The target was a bacterial NUDIX domain-containing protein: MKRSAGILAWRRRDEGPEFFLVHPGGPFWKNKDDGAWSIPKGEIDPDEDPLKAAQREFREETGQAIDGAFTPLDPVKIASGKVIEAWAVEAGPDAAAITSNSFEIEWPPRSGKTQAFPEVDRAAWFPGSVALQKITPGQMPLLVQLLQKLGVPTPPVPPRGAPTRRRARSGTTARRTAASTRRR

The starting design was a 94-residue minibinder: SDEAAVEALSEEDKALLNALLDMALDAVEEVLKRKGVSKEEAREAFRDEFLRFVRRMGGPKAYLKEIEAMTPEEREADRAEAREGLQEYLEELQ

Predicted complex (target, then binder):
Amino acid sequence: MKRSAGILAWRRRDEGPEFFLVHPGGPFWKNKDDGAWSIPKGEIDPDEDPLKAAQREFREETGQAIDGAFTPLDPVKIASGKVIEAWAVEAGPDAAAITSNSFEIEWPPRSGKTQAFPEVDRAAWFPGSVALQKITPGQMPLLVQLLQKLGVPTPPVPPRGAPTRRRARSGTTARRTAASTRRR
Amino acid sequence: SDEAAVEALSEEDKALLNALLDMALDAVEEVLKRKGVSKEEAREAFRDEFLRFVRRMGGPKAYLKEIEAMTPEEREADRAEAREGLQEYLEELQ
């Protein structure tokens, strides 16, 4: 069974720490939001040092190198026995300027034609309470550990999909685009 | 490659992956009919990407466990988000 390695980047703000998360691309993620976000992560290659794997995956998924004082977090185990190893680092990757590696889908079926899509379609910095809502539930312990190491109480997290009051008027939402230029 | 990873799954995990993908495709059955694509053809086309999605959720069994832990309201919201995204994606495909 393969193991994965990832990076939880965080930064200081006056209102508390913020956490860098990425959103997966593709048809099954496109309009999912709460519970869909992840730390940048991927599979560790055979004989690869896990931290080096985490840094490599960060660069592949965001187009940015990540360096600093890495602090290991306790690994998270998923029901199938898969393990995610993660490191926290205080850093400032640019969420608006990501460039992600791609995957392809053969379409139409059996045509031999493919269309390419980014592995990560967007990134964002979230305050702790919002990050806990956004991150996939299996990775929540990574955020909780880091909040504890930073001396920050774990904020409450509302149930995913619970009814919320809509804003009295919706603000103009900035158009979301990939943080990178189109690749062709 | 992730394509080889489908063949590497146990038979139990392959069956579970296919069942979970069928649930997602059922939500967009009308769009598939309009595009002249059978559910079987769609399953073939999206299987690798669905496996990639499921692996980020921790694998087929972990994903099922997460779904089973949802309230009915959460499950409905999750299904609606998946349907909307898959529908938009199908409309973007050439």
């Amino acid at each position: 069974m393969k193991r994965s390695a990832g990076i939880l980047a965080w930064r200081r703000r006056d209102e508390g720490p913020e956490f860098f998360l990425v959103h997966p691309g593709g048809p099954f993620w496109k309009n999912k939001d709460d519970g869909a976000w992840s730390i940048p992560k991927g599979e560790i290659d055979p004989d690869e040092d896990p931290l080096k794997a985490a840094q490599r995956e960060f660069r592949e998924e965001t187009g940015q190198a990540i360096d600093g004082a890495f602090t290991p977090l306790d690994p998270v185990k998923i029901a199938s026995g898969k393990v995610i190893e993660a490191w926290a680092v205080e850093a400032g990757p640019d969420a608006a300027a990501i460039t992600s590696n791609s995957f392809e889908i053969e379409w139409p079926p059996r045509s031999g034609k493919t269309q390419a899509f980014p592995e990560v379609d967007r990134a964002a910095w979230f305050p702790g309470s919002v990050a806990l809502q956004k991150i996939t539930p299996g990775q929540m312990p990574l955020l909780v550990q880091l909040l504890q190491k930073l001396g920050v109480p774990t904020p409450p997290v509302p149930p995913r999909g619970a009814p919320t009051r809509r804003r009295a008027r919706s603000g103009t939402t900035a158009r979301r685009t990939a943080a990178s230029t189109r690749r062709r | 490659s992730d394509e080889a990873a489908v063949e590497a799954l146990s038979e139990e995990d392959k069956a579970l992956l296919n069942a979970l993908l069928d649930m997602a495709l059922d939500a967009v059955e009308e769009v598939l009919k309009r595009k002249g694509v059978s559910k079987e053809e769609a399953r073939e086309a999206f299987r690798d990407e669905f496996l990639r999605f499921v692996r980020r959720m921790g694998g087929p069994k972990a994903y099922l466990k997460e779904i089973e832990a949802m309230t009915p309201e959460e499950r409905e919201a999750d299904r609606a988000e998946a349907r909307e995204g898959l529908q938009e994606y199908l409309e973007e495909l050439q």

The site spanned the target's loop from G26 to K32 and a neighbouring patch around F103, I105, W107 and F117, bordered by charged residues such as R110 and E119. The binder met it mainly with its second and fourth helices. All structures and binding outcomes here were computed, not measured.

In round 1, M57L+E74W showed greatly reduced predicted binding. Binder M57, on helix 2, had rested against target W29, and E74, on helix 4, against target R160. The variant could not be placed reliably, so neither mutation could be singled out.

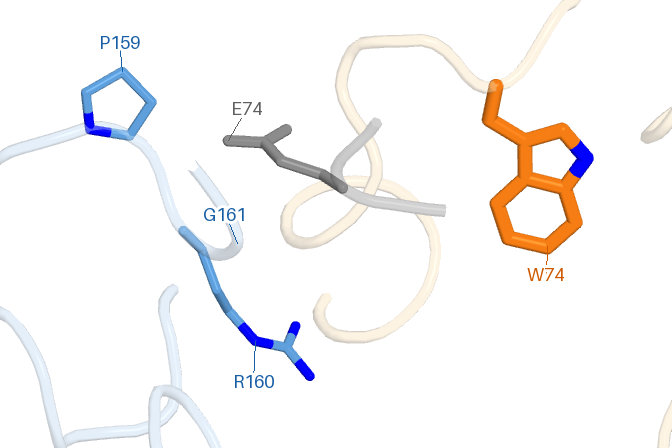
E74W laid onto the earlier pose near target P159, R160 and G161, with the old side chain gray, the new one orange and target residues blue. These views use one predicted model apiece and draw its polar contacts as dashes; the discussion ignores those that don't recur across predictions.

In round 2, E44S+M57Y had a far looser modelled grip than the starting design. Serine removed the charge that had paired binder E44 with target R110, and tyrosine put a hydroxyl-bearing ring where methionine had met target W29. With no dependable pose, either could have been responsible.

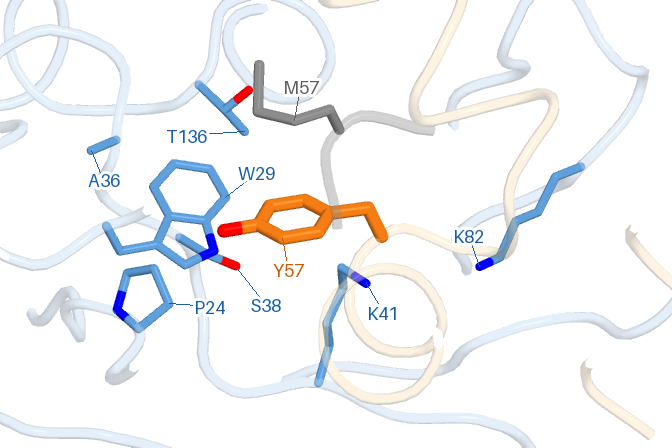
M57Y laid onto the earlier pose near target P24, W29 and T136.

In round 3, R56T+L90F was dropped, as it was predicted to bind much worse. Binder R56 had touched target P24 and formed a salt bridge with target E61, while binder L90 had lain against target W107. Threonine could not replace that charge and phenylalanine may have crowded the tryptophan, but the pose was too uncertain to tell.

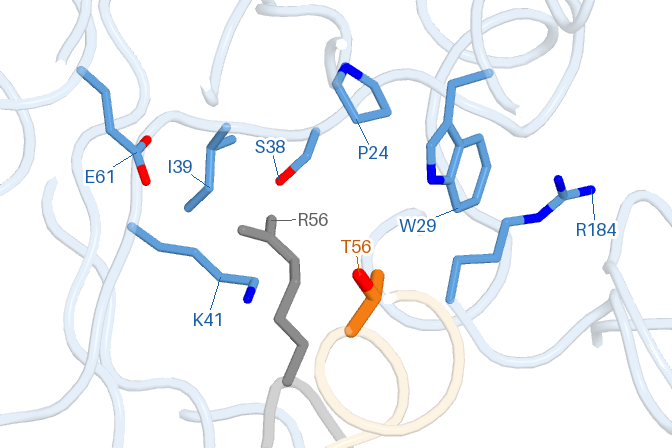
R56T near target P24, W29 and E61.

In round 4, R56H+M57F was expected to strengthen binding, and it became the best design so far. The pose shifted, and position 56 gave up target P24 and E61 to join F57 against target W29. Two rings beside a tryptophan plausibly made up for the lost salt bridge, although their separate contributions were unknown.

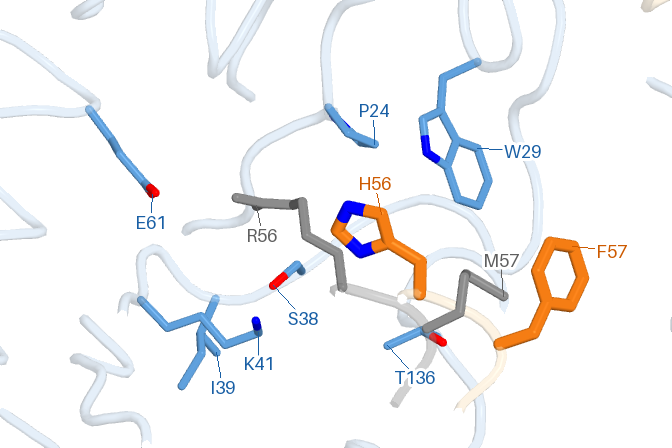
R56H+M57F near target P24, W29, E61 and T136.

In round 5, E41T+F46Y was a large step backward in predicted binding. Binder T41 still touched target P109, while Y46 kept target P27 and W107 but exchanged F28 for I105. A hydroxyl may have been unwelcome among these nonpolar residues, though the modest contact changes did not explain so large a loss.

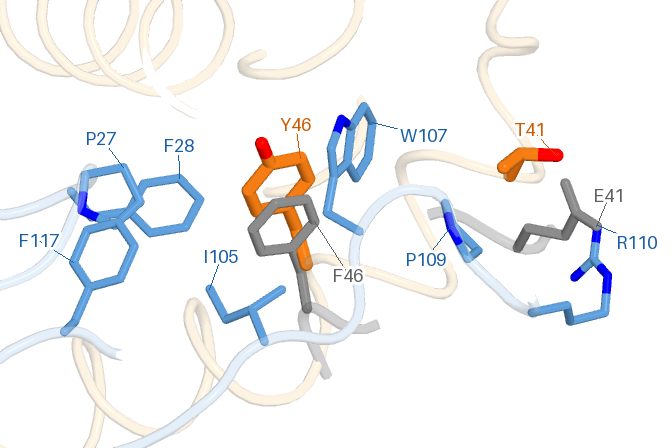
E41T+F46Y near target P27, F28, I105, W107 and P109.

In round 6, G58Q+Y89L showed reduced predicted binding. In a shifted pose, binder loop position 58 traded a backbone hydrogen bond to target S80 for packing on I78 and A79. Binder L89 kept the tyrosine's contacts with target P27 and F117 and added Q115. Losing either the flexible glycine or the flat ring could have been the cost.

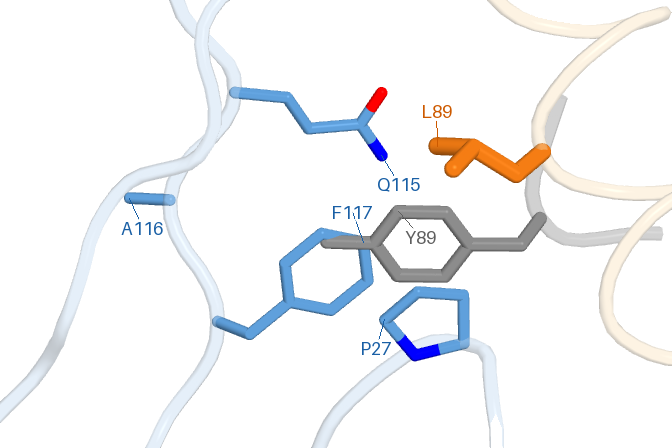
Y89L near target P27, Q115 and F117.

In round 7, the modelled grip of E41D+E92D was about as tight as before, and the pair was not kept. As the pose moved, binder D41 took over the salt bridge to target R110 from E44. The shorter D92 lost target K30, which paired with binder E88 instead. Neighbouring acids seemed able to cover for one another.

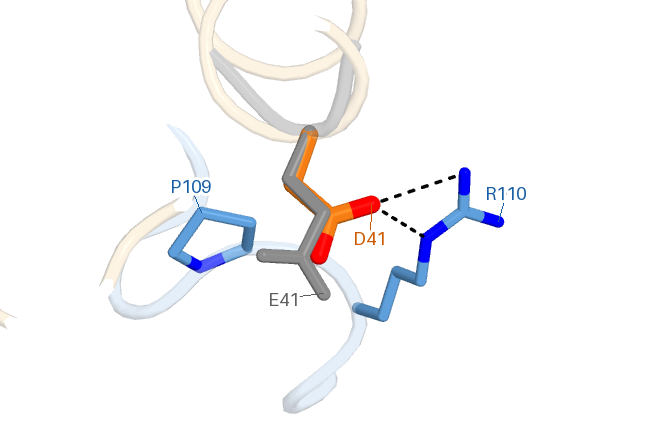
E41D near target P109 and R110, with the old binder laid onto the new pose.

In round 8, A45S was a keeper, predicted to bind better, and was carried forward with H56 and F57. The alanine on helix 2 had touched target W107 and P109. Serine let go of P109, stayed against W107 and hydrogen-bonded to the backbone of target E106. This lone mutation probably helped by adding a polar anchor with little extra bulk.

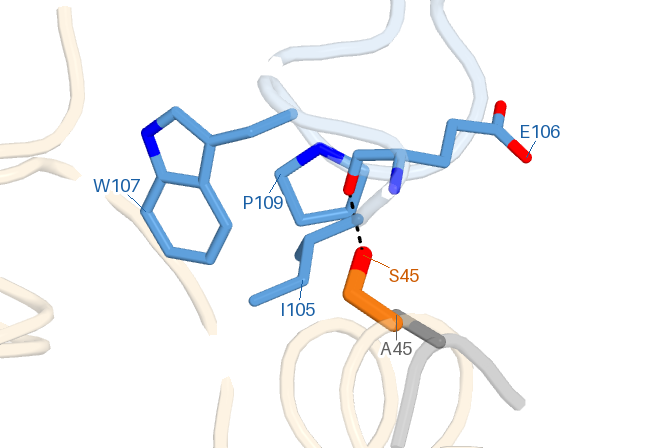
A45S near target I105, E106, W107 and P109.

In round 9, E44S+L93Q was expected to weaken binding sharply. Binder S44 only grazed target P109, with the salt bridge to R110 gone. Near the binder's C-terminus, Q93 kept target W107 but lost the leucine's contacts with Q115 and F117, and the pose shifted. Both E44S variants had now fared badly, but each carried another plausible cause.

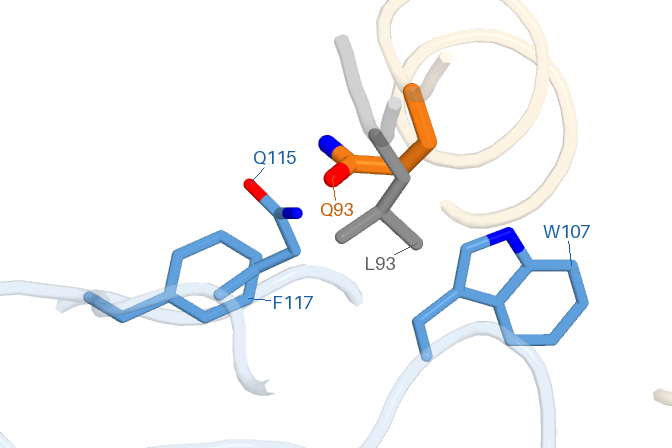
L93Q near target W107, Q115 and F117.

In round 10, Y89Q fell far behind the best design so far in predicted binding. Binder Y89 had hydrogen-bonded to the backbone of target G26 and packed against G26, P27, K30, I105 and F117. With glutamine, no convincing pose emerged. A flexible polar chain apparently could not replace a ring spanning both halves of the site.

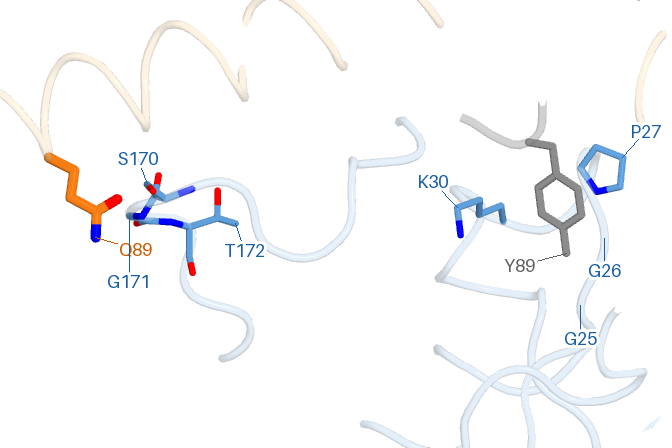
Y89Q laid onto the earlier pose near target G26, P27 and K30.

In round 11, F53D showed a steep fall in predicted binding. Binder F53, on helix 2, had nestled against target F28, W29 and K32, and the variant had no reliable pose. Aspartate probably removed needed nonpolar surface and put a charge beside two aromatic rings, which the nearby lysine did not offset.

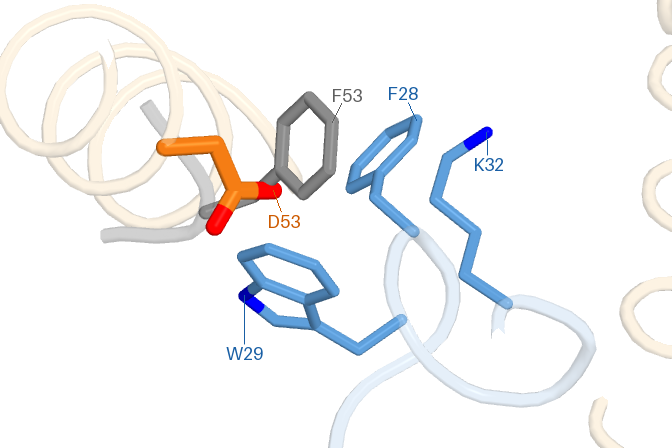
F53D laid onto the earlier pose near target F28, W29 and K32.

In round 12, F46Y+Y89F had a looser modelled grip than the best design so far. Binder Y46 retained the phenylalanine's contacts with target P27, F28, I105 and W107. Binder F89 kept most of its packing but lost target K30 and the hydrogen bond to G26, while binder L86 left target P27 and F28. Suspicion again fell on the hydroxyl at 46, though it was never tested alone.

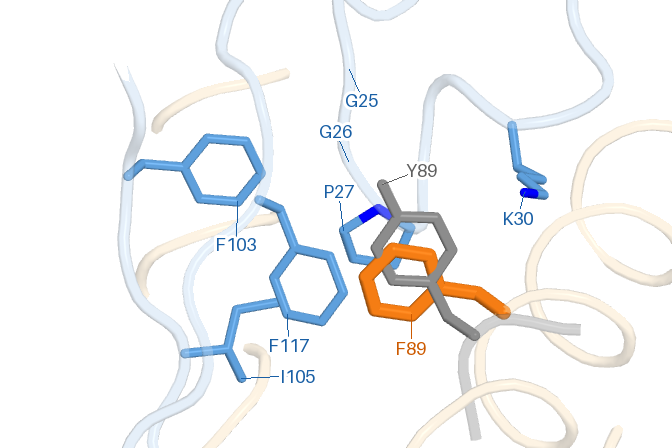
Y89F near target G26, P27, K30, I105 and F117.

In round 13, A77I+Y89F brought no clear gain or loss in predicted binding and was set aside. Binder position 77, previously without a steady partner, reached target P163. Binder F89 kept all the tyrosine's packing without its hydrogen bond, suggesting that the ring mattered more than the hydroxyl.

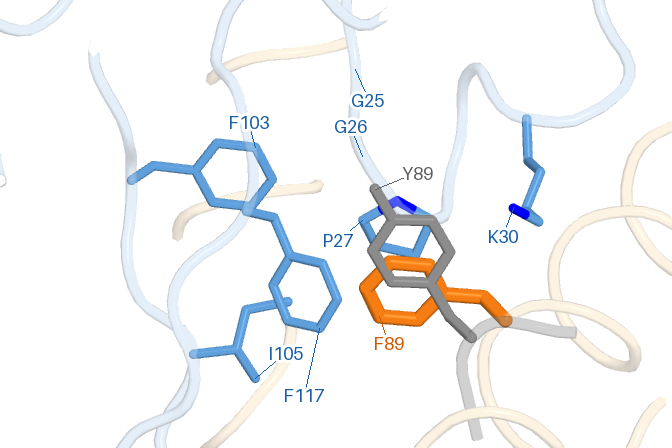
Y89F near target G26, P27, K30, I105 and F117.

In round 14, F46I+F53D was expected to weaken binding severely. It removed the binder rings that had met target P27, F28, I105 and W107 from position 46, and F28, W29 and K32 from position 53. No trustworthy pose remained. F53D alone had already done as much, so little could be learned about isoleucine at 46.

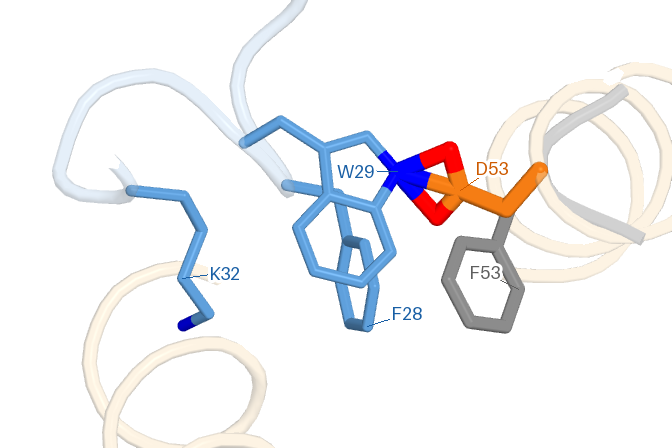
F53D near target F28, W29 and K32.

In round 15, R55M+Y89F improved on the best design so far in predicted binding and replaced it. Binder R55 had sat close to the similarly charged target K82, whereas the neutral methionine merely brushed target S80. Binder F89 held target G26, P27, I105 and F117 but lost K30 and the hydrogen bond, and binder H56 gained contact with target T136. Since Y89F had brought no gain in its other pairings, relief of charge repulsion was the likelier explanation, although R55M was not isolated.

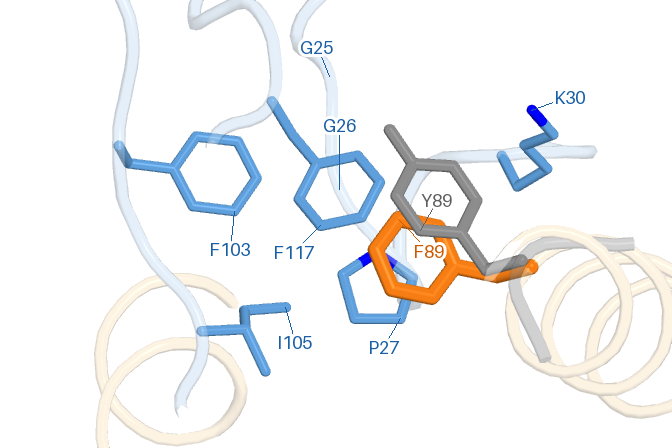
Y89F near target G26, P27, K30, I105 and F117.

In round 16, A4W+H56V showed essentially unchanged predicted binding and was not adopted. In the binder's N-terminal loop, W4 reached target K2 and S80, where alanine had made no steady contact. Binder V56 stayed on target W29 but lost the histidine's packing and hydrogen bond with T136. The effects may have cancelled, or both may have been small.

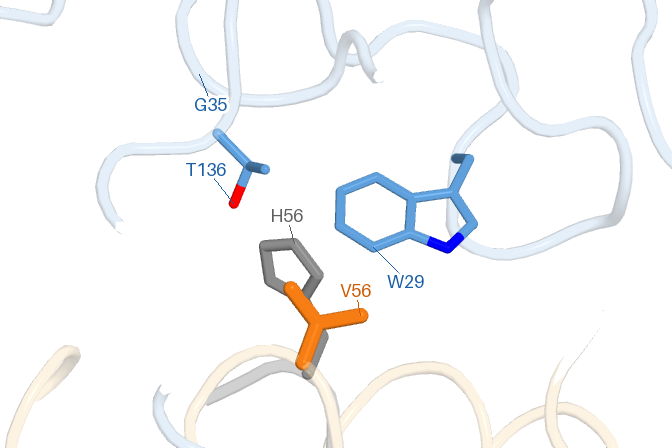
H56V near target W29, G35 and T136.

In round 17, the modelled grip of D2A+F57I was looser than before. Alanine removed the binder's N-terminal acid from the vicinity of target E43, which should have eased repulsion. However, binder I57 scarcely reached target W29, and the adjacent H56 lost target T136. Poorer packing at 57 was the more plausible cause.

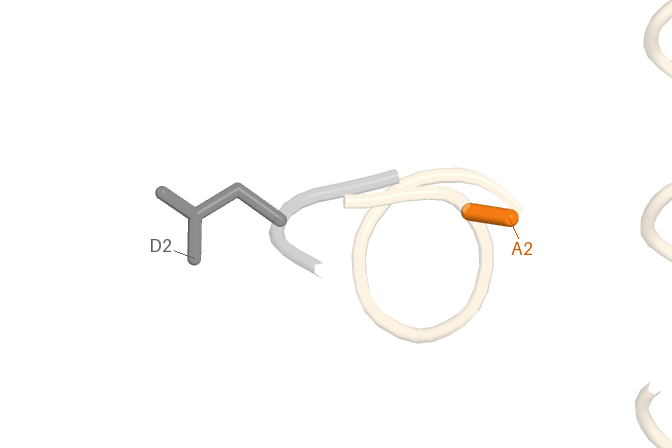
D2A, with the old binder laid onto the new pose and no target residue close enough to be drawn.

The best design overall came from round 15 and carried A45S+R55M+R56H+M57F+Y89F. Its interface was modelled with confidence, and it was predicted to bind far better than the starting design: SDEAAVEALSEEDKALLNALLDMALDAVEEVLKRKGVSKEEARESFRDEFLRFVMHFGGPKAYLKEIEAMTPEEREADRAEAREGLQEFLEELQ

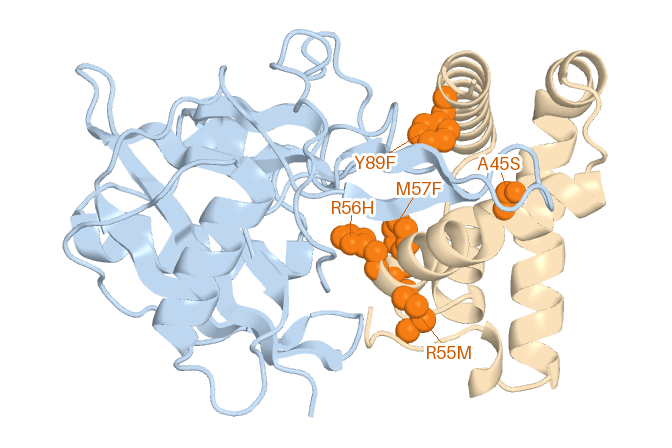
The final complex, with the target pale blue, the binder pale orange and the side chains that differ from the start as orange spheres.

The predictions favored an aromatic core on the binder: F53 against target F28 and W29, F46 between target P27, F28, I105 and W107, F57 on target W29, and phenylalanine or tyrosine at 89 bridging target P27 and F117. A small hydrogen-bonding serine at 45 suited the backbone of target E106. With less certainty, they favored leucines at 90 and 93 beside target W107, histidine at 56, a neutral residue at 55, and acids within reach of target R110 and K30. The clearest things to avoid were aspartate at 53 and glutamine at 89, each damaging on its own. Tyrosine at 46, serine at 44, glutamine at 93, and leucine, isoleucine or tyrosine at 57 also appeared only in variants predicted to bind worse, though always alongside another mutation.